Side-chain preferences of a nanobody against heavy metal-associated isoprenylated plant protein 47

The target was heavy metal-associated isoprenylated plant protein 47 from commelinids, possibly represented by a single domain. The site spanned a largely basic helix and the edge of a neighbouring β-sheet. All structures and binding effects described here were predicted by computation, and none was measured.

Target sequence: MKKEVVIKVQMNCDKCRRKAMKLAASADGVDSVKIDGEDKNQLVVVGEGVDPVILTGILRKKIGSSDIVKVEEKKKDDGEKKSEEPKIEPIAWYHYTPECCA

Starting nanobody sequence: QVQLVESVGGLVQPGDSLRLSCAASGPTSSINAMAWFRQVPGKEREFVSHILPDLGPYYADSVEGRFTISRDSAKRTVYLQMNTLAPEDTAAYYCAANTSLSWSRDNSDYYDSWGQGTLVTVSS

Structure prediction before any mutation:
């Protein structure tokens, strides 16, 4: 049974986003991983037998604050994949956030 | 950009072993995953195996148990050890890497850097 798991992760730079992708991609059962969301702060993981709680725990330990946003079962999909989303509203950081996940 | 250079393939007999290597250069810190694909002329490119920078190999069913992917941690080099080769393994073998923020483990469209390909022929 394939699941789509969306996890909101505090990832402030592309280095941290790539690290998060690598951690998710190494989890058992993962078929695909992408960074999504307006601020590139959502990790979308699709796979069979993916455990959202275990994965979120790893991300919290290795990357930063992480919360499960959605867990959805996929039965048979016709996954197309790419959407052209205009990113019109940048959000300024008003907090002391590390620039490179440190 | 990331550049991938594959080792020379070869002509071997059924049952033989062969080891391919793929060396990455350029901005290799942007690599999220590396993989091997193969292609028989006139057919679609077929996933063979992938590995993440640390550990996490995955294999297509057709090669599991016979092929082993590994990585040299001191070099940005990935290896494919092919054992018990059969004529159906004859193909051009390609090394590939993903450097974007969207990845799928066995779909070649999600790999954005490619080597030149190297021919492995299993005669017989």
């Amino acid at each position: 049974m394939k699941k789509e798991v969306v996890i909101k992760v505090q990832m402030n730079c592309d280095k941290c986003r790539r690290k998060a992708m690598k951690l998710a991609a190494s989890a058992d059962g993962v078929d695909s991983v992408k960074i999504d969301g307006e601020d590139k702060n959502q990790l979308v993981v699709v796979g069979e037998g993916v455990d959202p709680v275990i994965l979120t725990g790893i991300l919290r330990k290795k990357i930063g604050s992480s919360d499960i946003v959605k867990v959805e079962e996929k039965k048979k999909d016709d996954g197309e994949k790419k959407s052209e989303e205009p990113k019109i509203e940048p959000i300024a950081w008003y907090h002391y956030t590390p620039e490179c996940c440190a | 950009q990331v550049q991938l250079v594959e080792s020379v393939g070869g002509l071997v007999q059924p049952g033989d072993s062969l080891r391919l290597s793929c060396a990455a250069s350029g901005p290799t810190s942007s690599i999220n995953a590396m993989a091997w694909f193969r292609q028989v002329p006139g057919k679609e490119r077929e996933f063979v195996s992938h590995i993440l920078p640390d550990l996490g190999p995955y294999y297509a069913d057709s090669v599991e148990g016979r092929f082993t992917i590994s990585r040299d941690s001191a070099k940005r080099t990935v290896y494919l050890q092919m054992n018990t080769l059969a004529p159906e393994d004859t193909a051009a073998y390609y090394c590939a890497a993903n450097t974007s923020l969207s990845w799928s483990r066995d779909n070649s469209d999600y790999y954005d850097s490619w080597g030149q390909g190297t021919l492995v022929t299993v005669s017989s």

Residues are numbered sequentially along each chain, without an antibody numbering scheme. The target's helix presented Asp14, Arg17, Arg18, Met21, Lys22, Ala25 and Ser26, while its strand ran from Asp31 to Ile35, with Lys40 in a nearby loop. The nanobody's CDR1 and CDR2 loops met the helix, and CDR3 paired with the strand through the backbones of Leu101, Trp103 and Arg105.

All mutations were in the nanobody, and the residues they are described as contacting belong to the target. Each mutant was compared with the template, the best design so far, which was initially the starting sequence. Mutations were carried forward only when their predicted effect was positive.

The first mutant had phenylalanine in place of Leu52 in CDR2 and glutamate in place of Leu101 in CDR3. The predicted effect was neutral. The ring added contact with Lys22. Glu101 formed a salt bridge with Lys40, but gave up leucine's packing against Arg17 and Met21 and lay near the like-charged Asp14, so gains and losses may have cancelled.

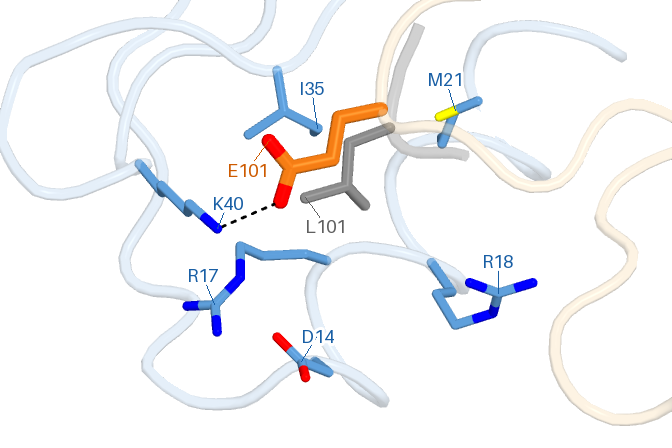
Glutamate in place of Leu101 near the target's Asp14, Ile35 and Lys40, with the old side chain gray, the new one orange and target residues blue. In every panel, a dashed line is a polar contact in that particular model; only those that persist from model to model count as bonds in the text.

Aspartate in place of both Ser30 and Asn32, in CDR1, also had a neutral predicted effect. Asp30 kept the backbone hydrogen bond to Arg18, and Asp32 formed salt bridges with Arg18 and Lys22. However, Leu101 lost Met21, and the cost of stripping water from charged groups may have offset their attraction.

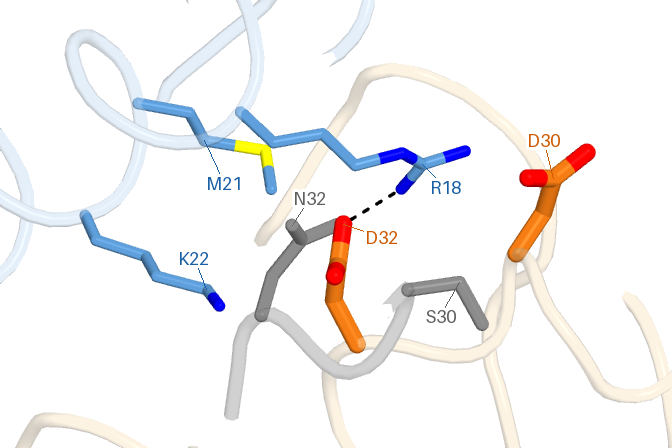
Aspartates in place of Ser30 and Asn32, with the target's Arg18, Met21 and Lys22.

With alanine in place of Pro53 in CDR2 and glutamate in place of Tyr110 in CDR3, predicted binding was essentially unchanged. Alanine reached Lys22, which proline had not steadily touched, while Trp103 lost Ser32. Position 110 made no lasting contact with either side chain.

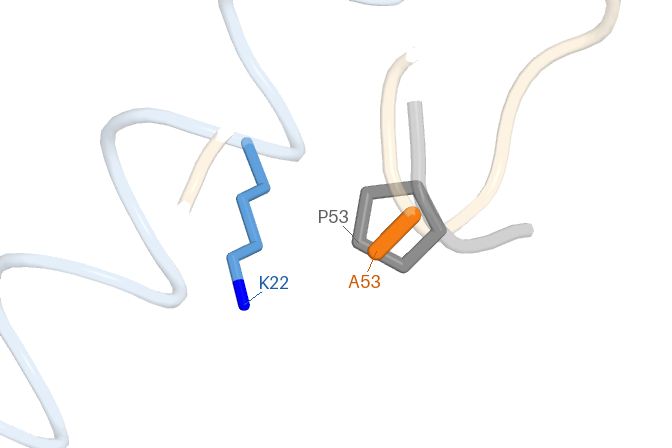
Alanine in place of Pro53, with the target's Lys22.

The next mutant carried isoleucine in place of Ser29 and threonine in place of Asn32, and its predicted effect was neutral. Position 29 stayed at the fringe, brushing Arg18 instead of Lys22. Threonine exchanged asparagine's hydrogen bond to Arg18 and contact with Lys22 for packing against Met21, apparently an even trade.

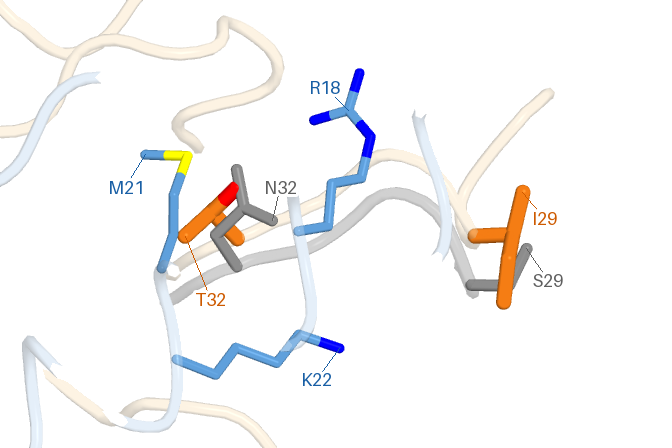
Isoleucine in place of Ser29 and threonine in place of Asn32, with the target's Arg18, Met21 and Lys22.

Arginine in place of both Ser29 and Leu101 had a negative predicted effect. The complex could not be modelled reliably. Leu101 had rested against Arg17, Met21 and Ile35, and added positive charge was plausibly unwelcome beside this basic helix, although neither arginine could be blamed individually.

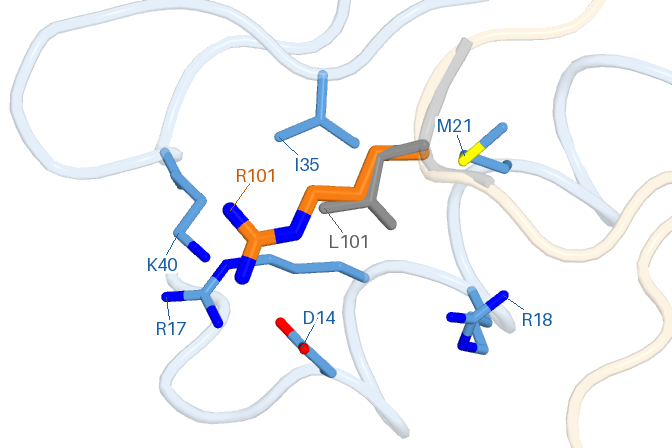
Arginine in place of Leu101, overlaid on the template's pose among target residues including Arg17, Met21 and Ile35.

For aspartate in place of Asn32 with tryptophan in place of Tyr110, the predicted effect was negative. No dependable binding arrangement emerged. Since Asp32 had been tolerated alongside Asp30, and Tyr110 had no steady partner, the earlier contacts did not explain the result.

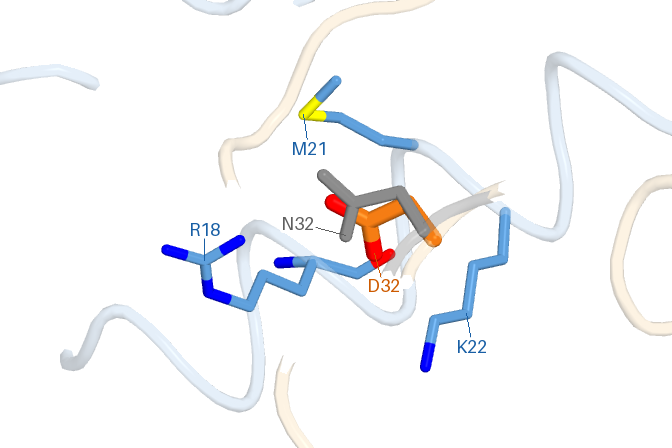
Aspartate in place of Asn32, overlaid on the template's pose near the target's Arg18, Met21 and Lys22.

Valine in place of Leu52, together with methionine in place of Ser102 in CDR3, left predicted binding about the same. Valine retained Ala25 and added Lys22, while methionine lay against Lys34, which serine had only grazed. These extra nonpolar contacts brought no evident benefit.

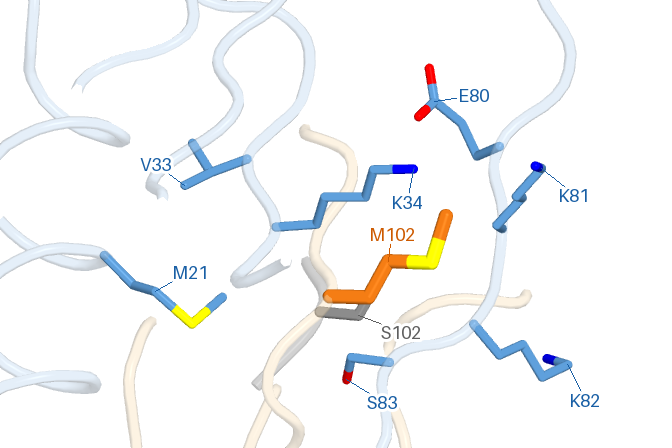
Methionine in place of Ser102, with target residues including Met21, Val33 and Lys34.

The predicted effect of alanine in place of Ser29 and phenylalanine in place of Tyr110 was neutral. Each mutation removed a hydroxyl group from a residue with little or no hold on the target, and neither replacement made a steady contact.

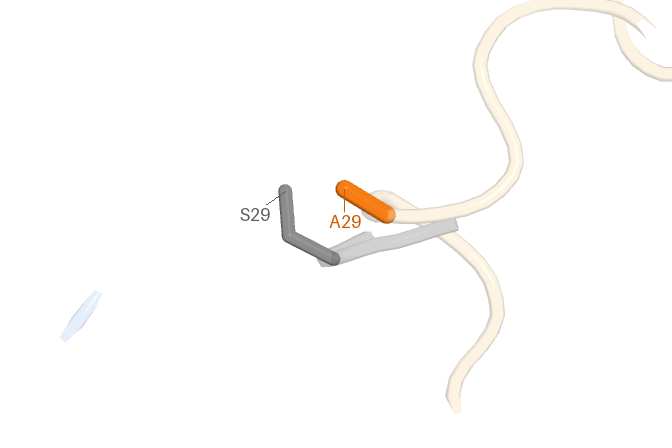
Alanine in place of Ser29, with no target residue near enough to be drawn.

Phenylalanine in place of Leu52 was then combined with serine in place of Pro53. The predicted effect was positive, and this mutant became the template. Where leucine had touched only Ala25, the ring also covered Met21 and Lys22, and serine added its own contact with Lys22. Broader coverage of the helix probably helped, but Phe52 had given no net gain alongside Glu101, so the credit belonged to the pair.

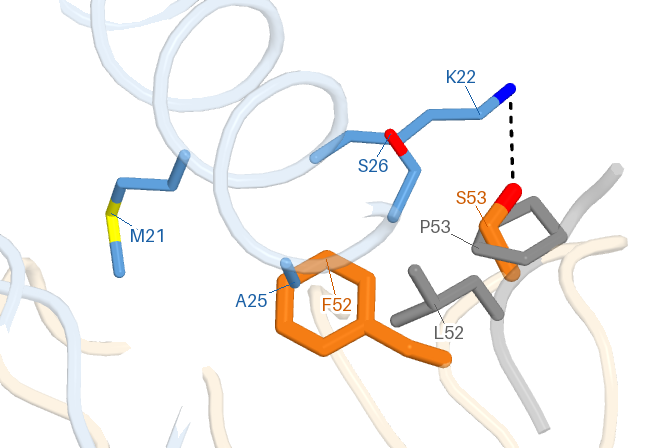
Phenylalanine in place of Leu52 and serine in place of Pro53, with the target's Met21, Lys22, Ala25 and Ser26.

Tryptophan in place of Ser53 and methionine in place of Trp103 gave a negative predicted effect. The bulky Trp53 only skimmed Lys22. Met103 kept the backbone bond to Val33, but its side chain left that residue and leaned towards the helix. Arg105 also lost its backbone bond to Asp31, suggesting a disturbed strand pairing.

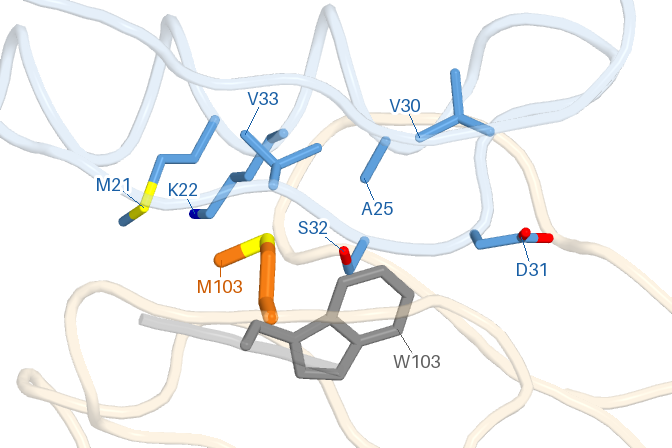
Methionine in place of Trp103, with target residues including Met21, Lys22, Ala25 and Val33.

With isoleucine in place of Ser102 and asparagine in place of Arg105, the predicted effect was negative. Isoleucine gained contact with Lys34. Asparagine preserved the backbone bond and packing with Asp31 but, being uncharged, could not keep the salt bridge, whose loss was the likelier cause.

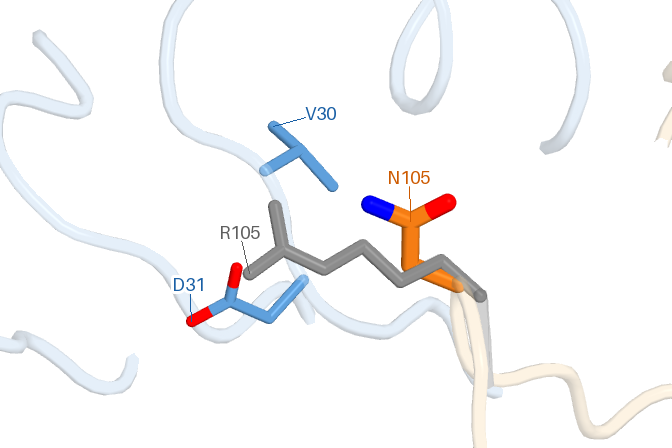
Asparagine in place of Arg105, with the target's Val30 and Asp31.

A mutant with proline in place of Ser30 and arginine in place of Asn32 had a strongly negative predicted effect, and its placement on the target was uncertain. Both original residues lay close to Arg18, though they touched it only lightly in this template. Arginine may have been repelled there, or proline may have distorted CDR1.

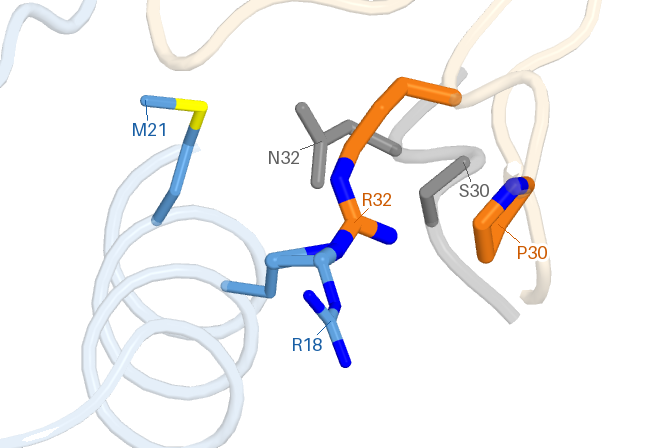
Proline in place of Ser30 and arginine in place of Asn32, with the target's Arg18 and Met21.

Tyrosine in place of Leu101 and aspartate in place of Ser102 had a positive predicted effect, and both entered the template. Tyrosine gave up Met21 but kept Arg17, Arg18 and Ile35, reached Lys40 and hydrogen-bonded to Asp14. Its ring suited the nonpolar stems of the basic residues, and its hydroxyl suited the acid. Asp102 settled against Lys34 without a salt bridge. The contributions of the two mutations were not separated.

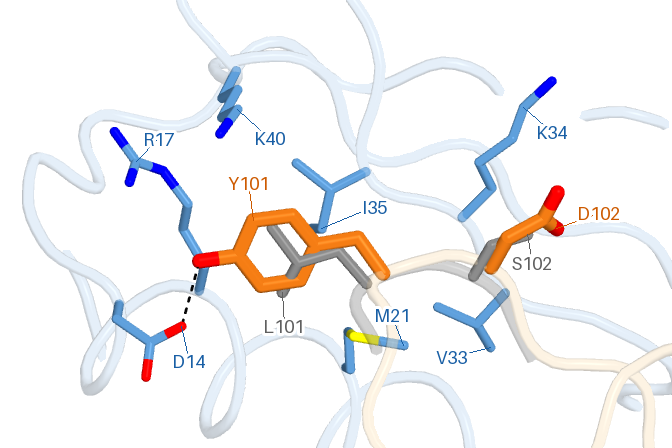
Tyrosine in place of Leu101 and aspartate in place of Ser102, with target residues including Asp14, Arg17, Lys34, Ile35 and Lys40.

For phenylalanine in place of Trp103 with aspartate in place of Arg105, the predicted effect was strongly negative. No trustworthy model of the complex resulted. Trp103 had covered Ser32 and Val33, and Arg105 had paired with Asp31. A smaller ring and an acid facing another acid could each have weakened the hold on the strand.

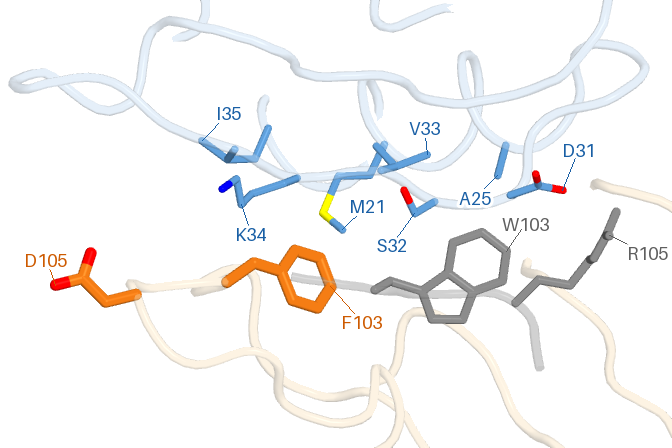
Phenylalanine in place of Trp103 and aspartate in place of Arg105, overlaid on the template's pose near the target's Asp31, Ser32 and Val33.

Aspartate in place of Asn32, now with glutamine in place of Asp102, produced a negative predicted effect. Asp32 turned the hydrogen bond with Arg18 into a salt bridge but lost Met21, as did Phe52. Glutamine still lay against Lys34. The new charge pairing may not have repaid the packing lost from these residues.

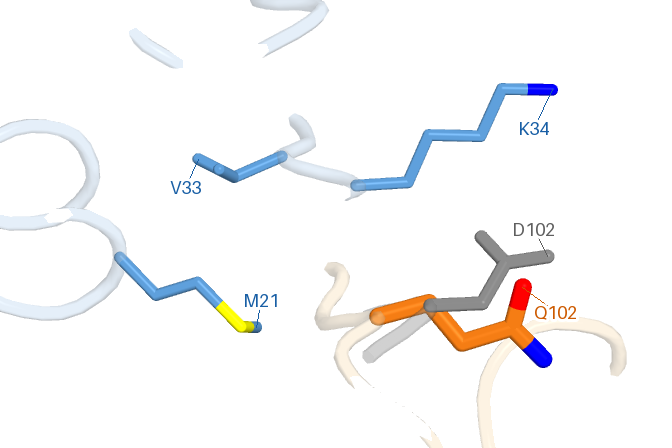
Glutamine in place of Asp102, with the target's Met21, Val33 and Lys34.

Histidine in place of Phe52 and asparagine in place of Tyr101 had a strongly negative predicted effect, leaving the binding arrangement unresolved. Both mutations put smaller, more polar side chains where large rings had packed, one over Met21 and Ala25 and the other between Arg17 and Ile35. Loss of buried surface was a reasonable explanation.

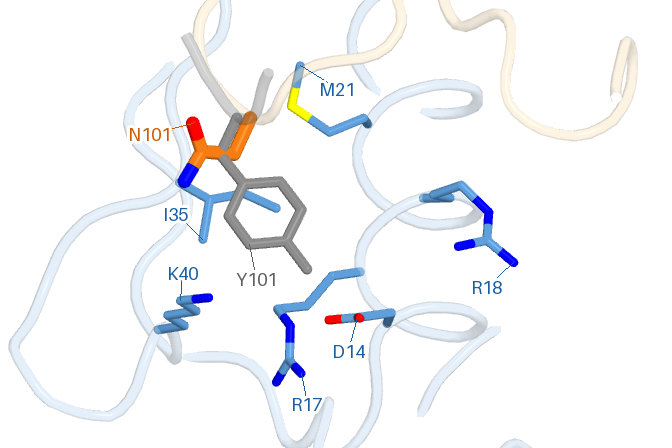
Asparagine in place of Tyr101, with target residues including Asp14, Arg17, Ile35 and Lys40.

When aspartate in place of Asn32 accompanied leucine in place of Asp54 in CDR2, the predicted effect was strongly negative. The nanobody could not be positioned with any assurance. Leucine could not reproduce the salt bridge from Asp54 to Lys22, but Asp32 had appeared in other unfavourable mutants and may have contributed.

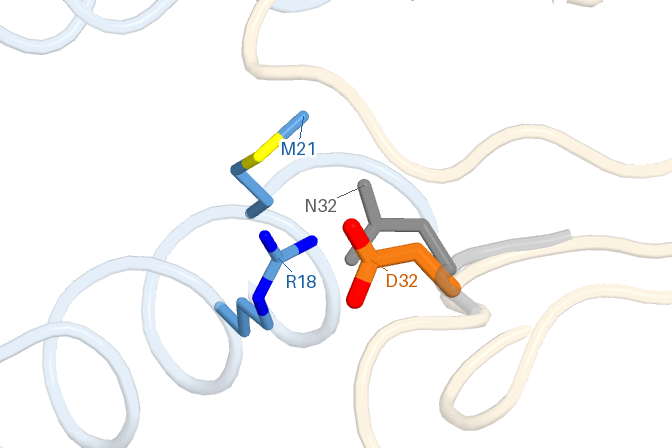
Aspartate in place of Asn32, overlaid on the template's pose near the target's Arg18 and Met21.

Isoleucine in place of Leu55 in CDR2 and asparagine in place of Asp102 gave a positive predicted effect, and this mutant became the template. Isoleucine kept Lys22 and Ser26 while losing Ala25, and asparagine remained against Lys34. The contacts did not account for the gain, although it suggested that position 102 needed no negative charge.

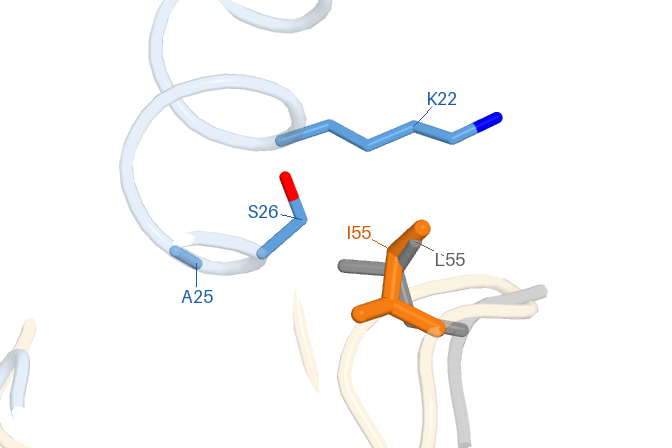
Isoleucine in place of Leu55, with the target's Lys22, Ala25 and Ser26.

With tryptophan in place of Asp54 and arginine in place of Asn102, the predicted effect was strongly negative. Tryptophan touched Lys22 but forfeited the salt bridge, while Arg102 brought positive charge against Lys34. Phe52 also lost Met21, and Ile55 lost Lys22. Either electrostatic change could have been responsible.

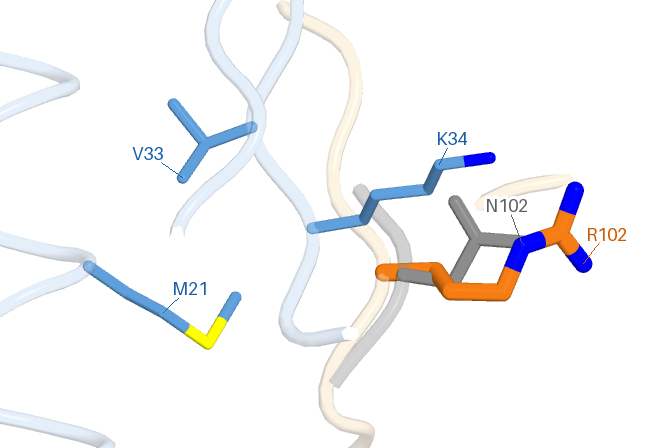
Arginine in place of Asn102, with the target's Met21, Val33 and Lys34.

The best design overall therefore carried Phe52, Ser53, Ile55, Tyr101 and Asn102. Its predicted binding was far better than that of the starting nanobody, with moderate confidence in the modelled interface.

Final nanobody sequence: QVQLVESVGGLVQPGDSLRLSCAASGPTSSINAMAWFRQVPGKEREFVSHIFSDIGPYYADSVEGRFTISRDSAKRTVYLQMNTLAPEDTAAYYCAANTSYNWSRDNSDYYDSWGQGTLVTVSS

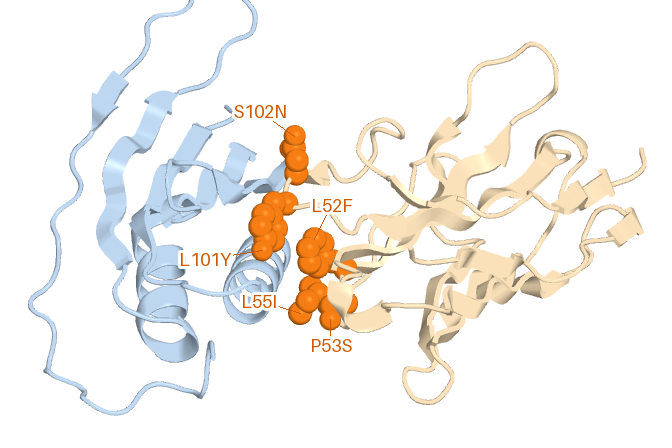
The final complex, with the target pale blue, the nanobody pale orange and side chains that differ from the start as orange spheres.

Although every mutation was assessed in a pair, the predictions favoured a consistent arrangement. Along the target's strand, they favoured backbone pairing through nanobody positions 101, 103 and 105, with tyrosine at 101 reaching Asp14, tryptophan at 103 covering Val33, and arginine at 105 opposite Asp31. A neutral amide served at 102, beside Lys34. On the target's helix, they favoured a nonpolar ring at nanobody position 52 over Met21 and Ala25, a small residue at 53, an acid at 54 for Lys22 and a branched aliphatic residue at 55. Nanobody Ser30 and Asn32 were sufficient beside the target's Arg18, while positions 29 and 110 offered little.

The predictions disfavoured mutants that brought arginine near the target's basic residues, shrank the interface's aromatic side chains, or removed the salt bridges to its Lys22 and Asp31. Additional charge pairing was no dependable remedy, since no mutant with aspartate at nanobody position 32 improved predicted binding.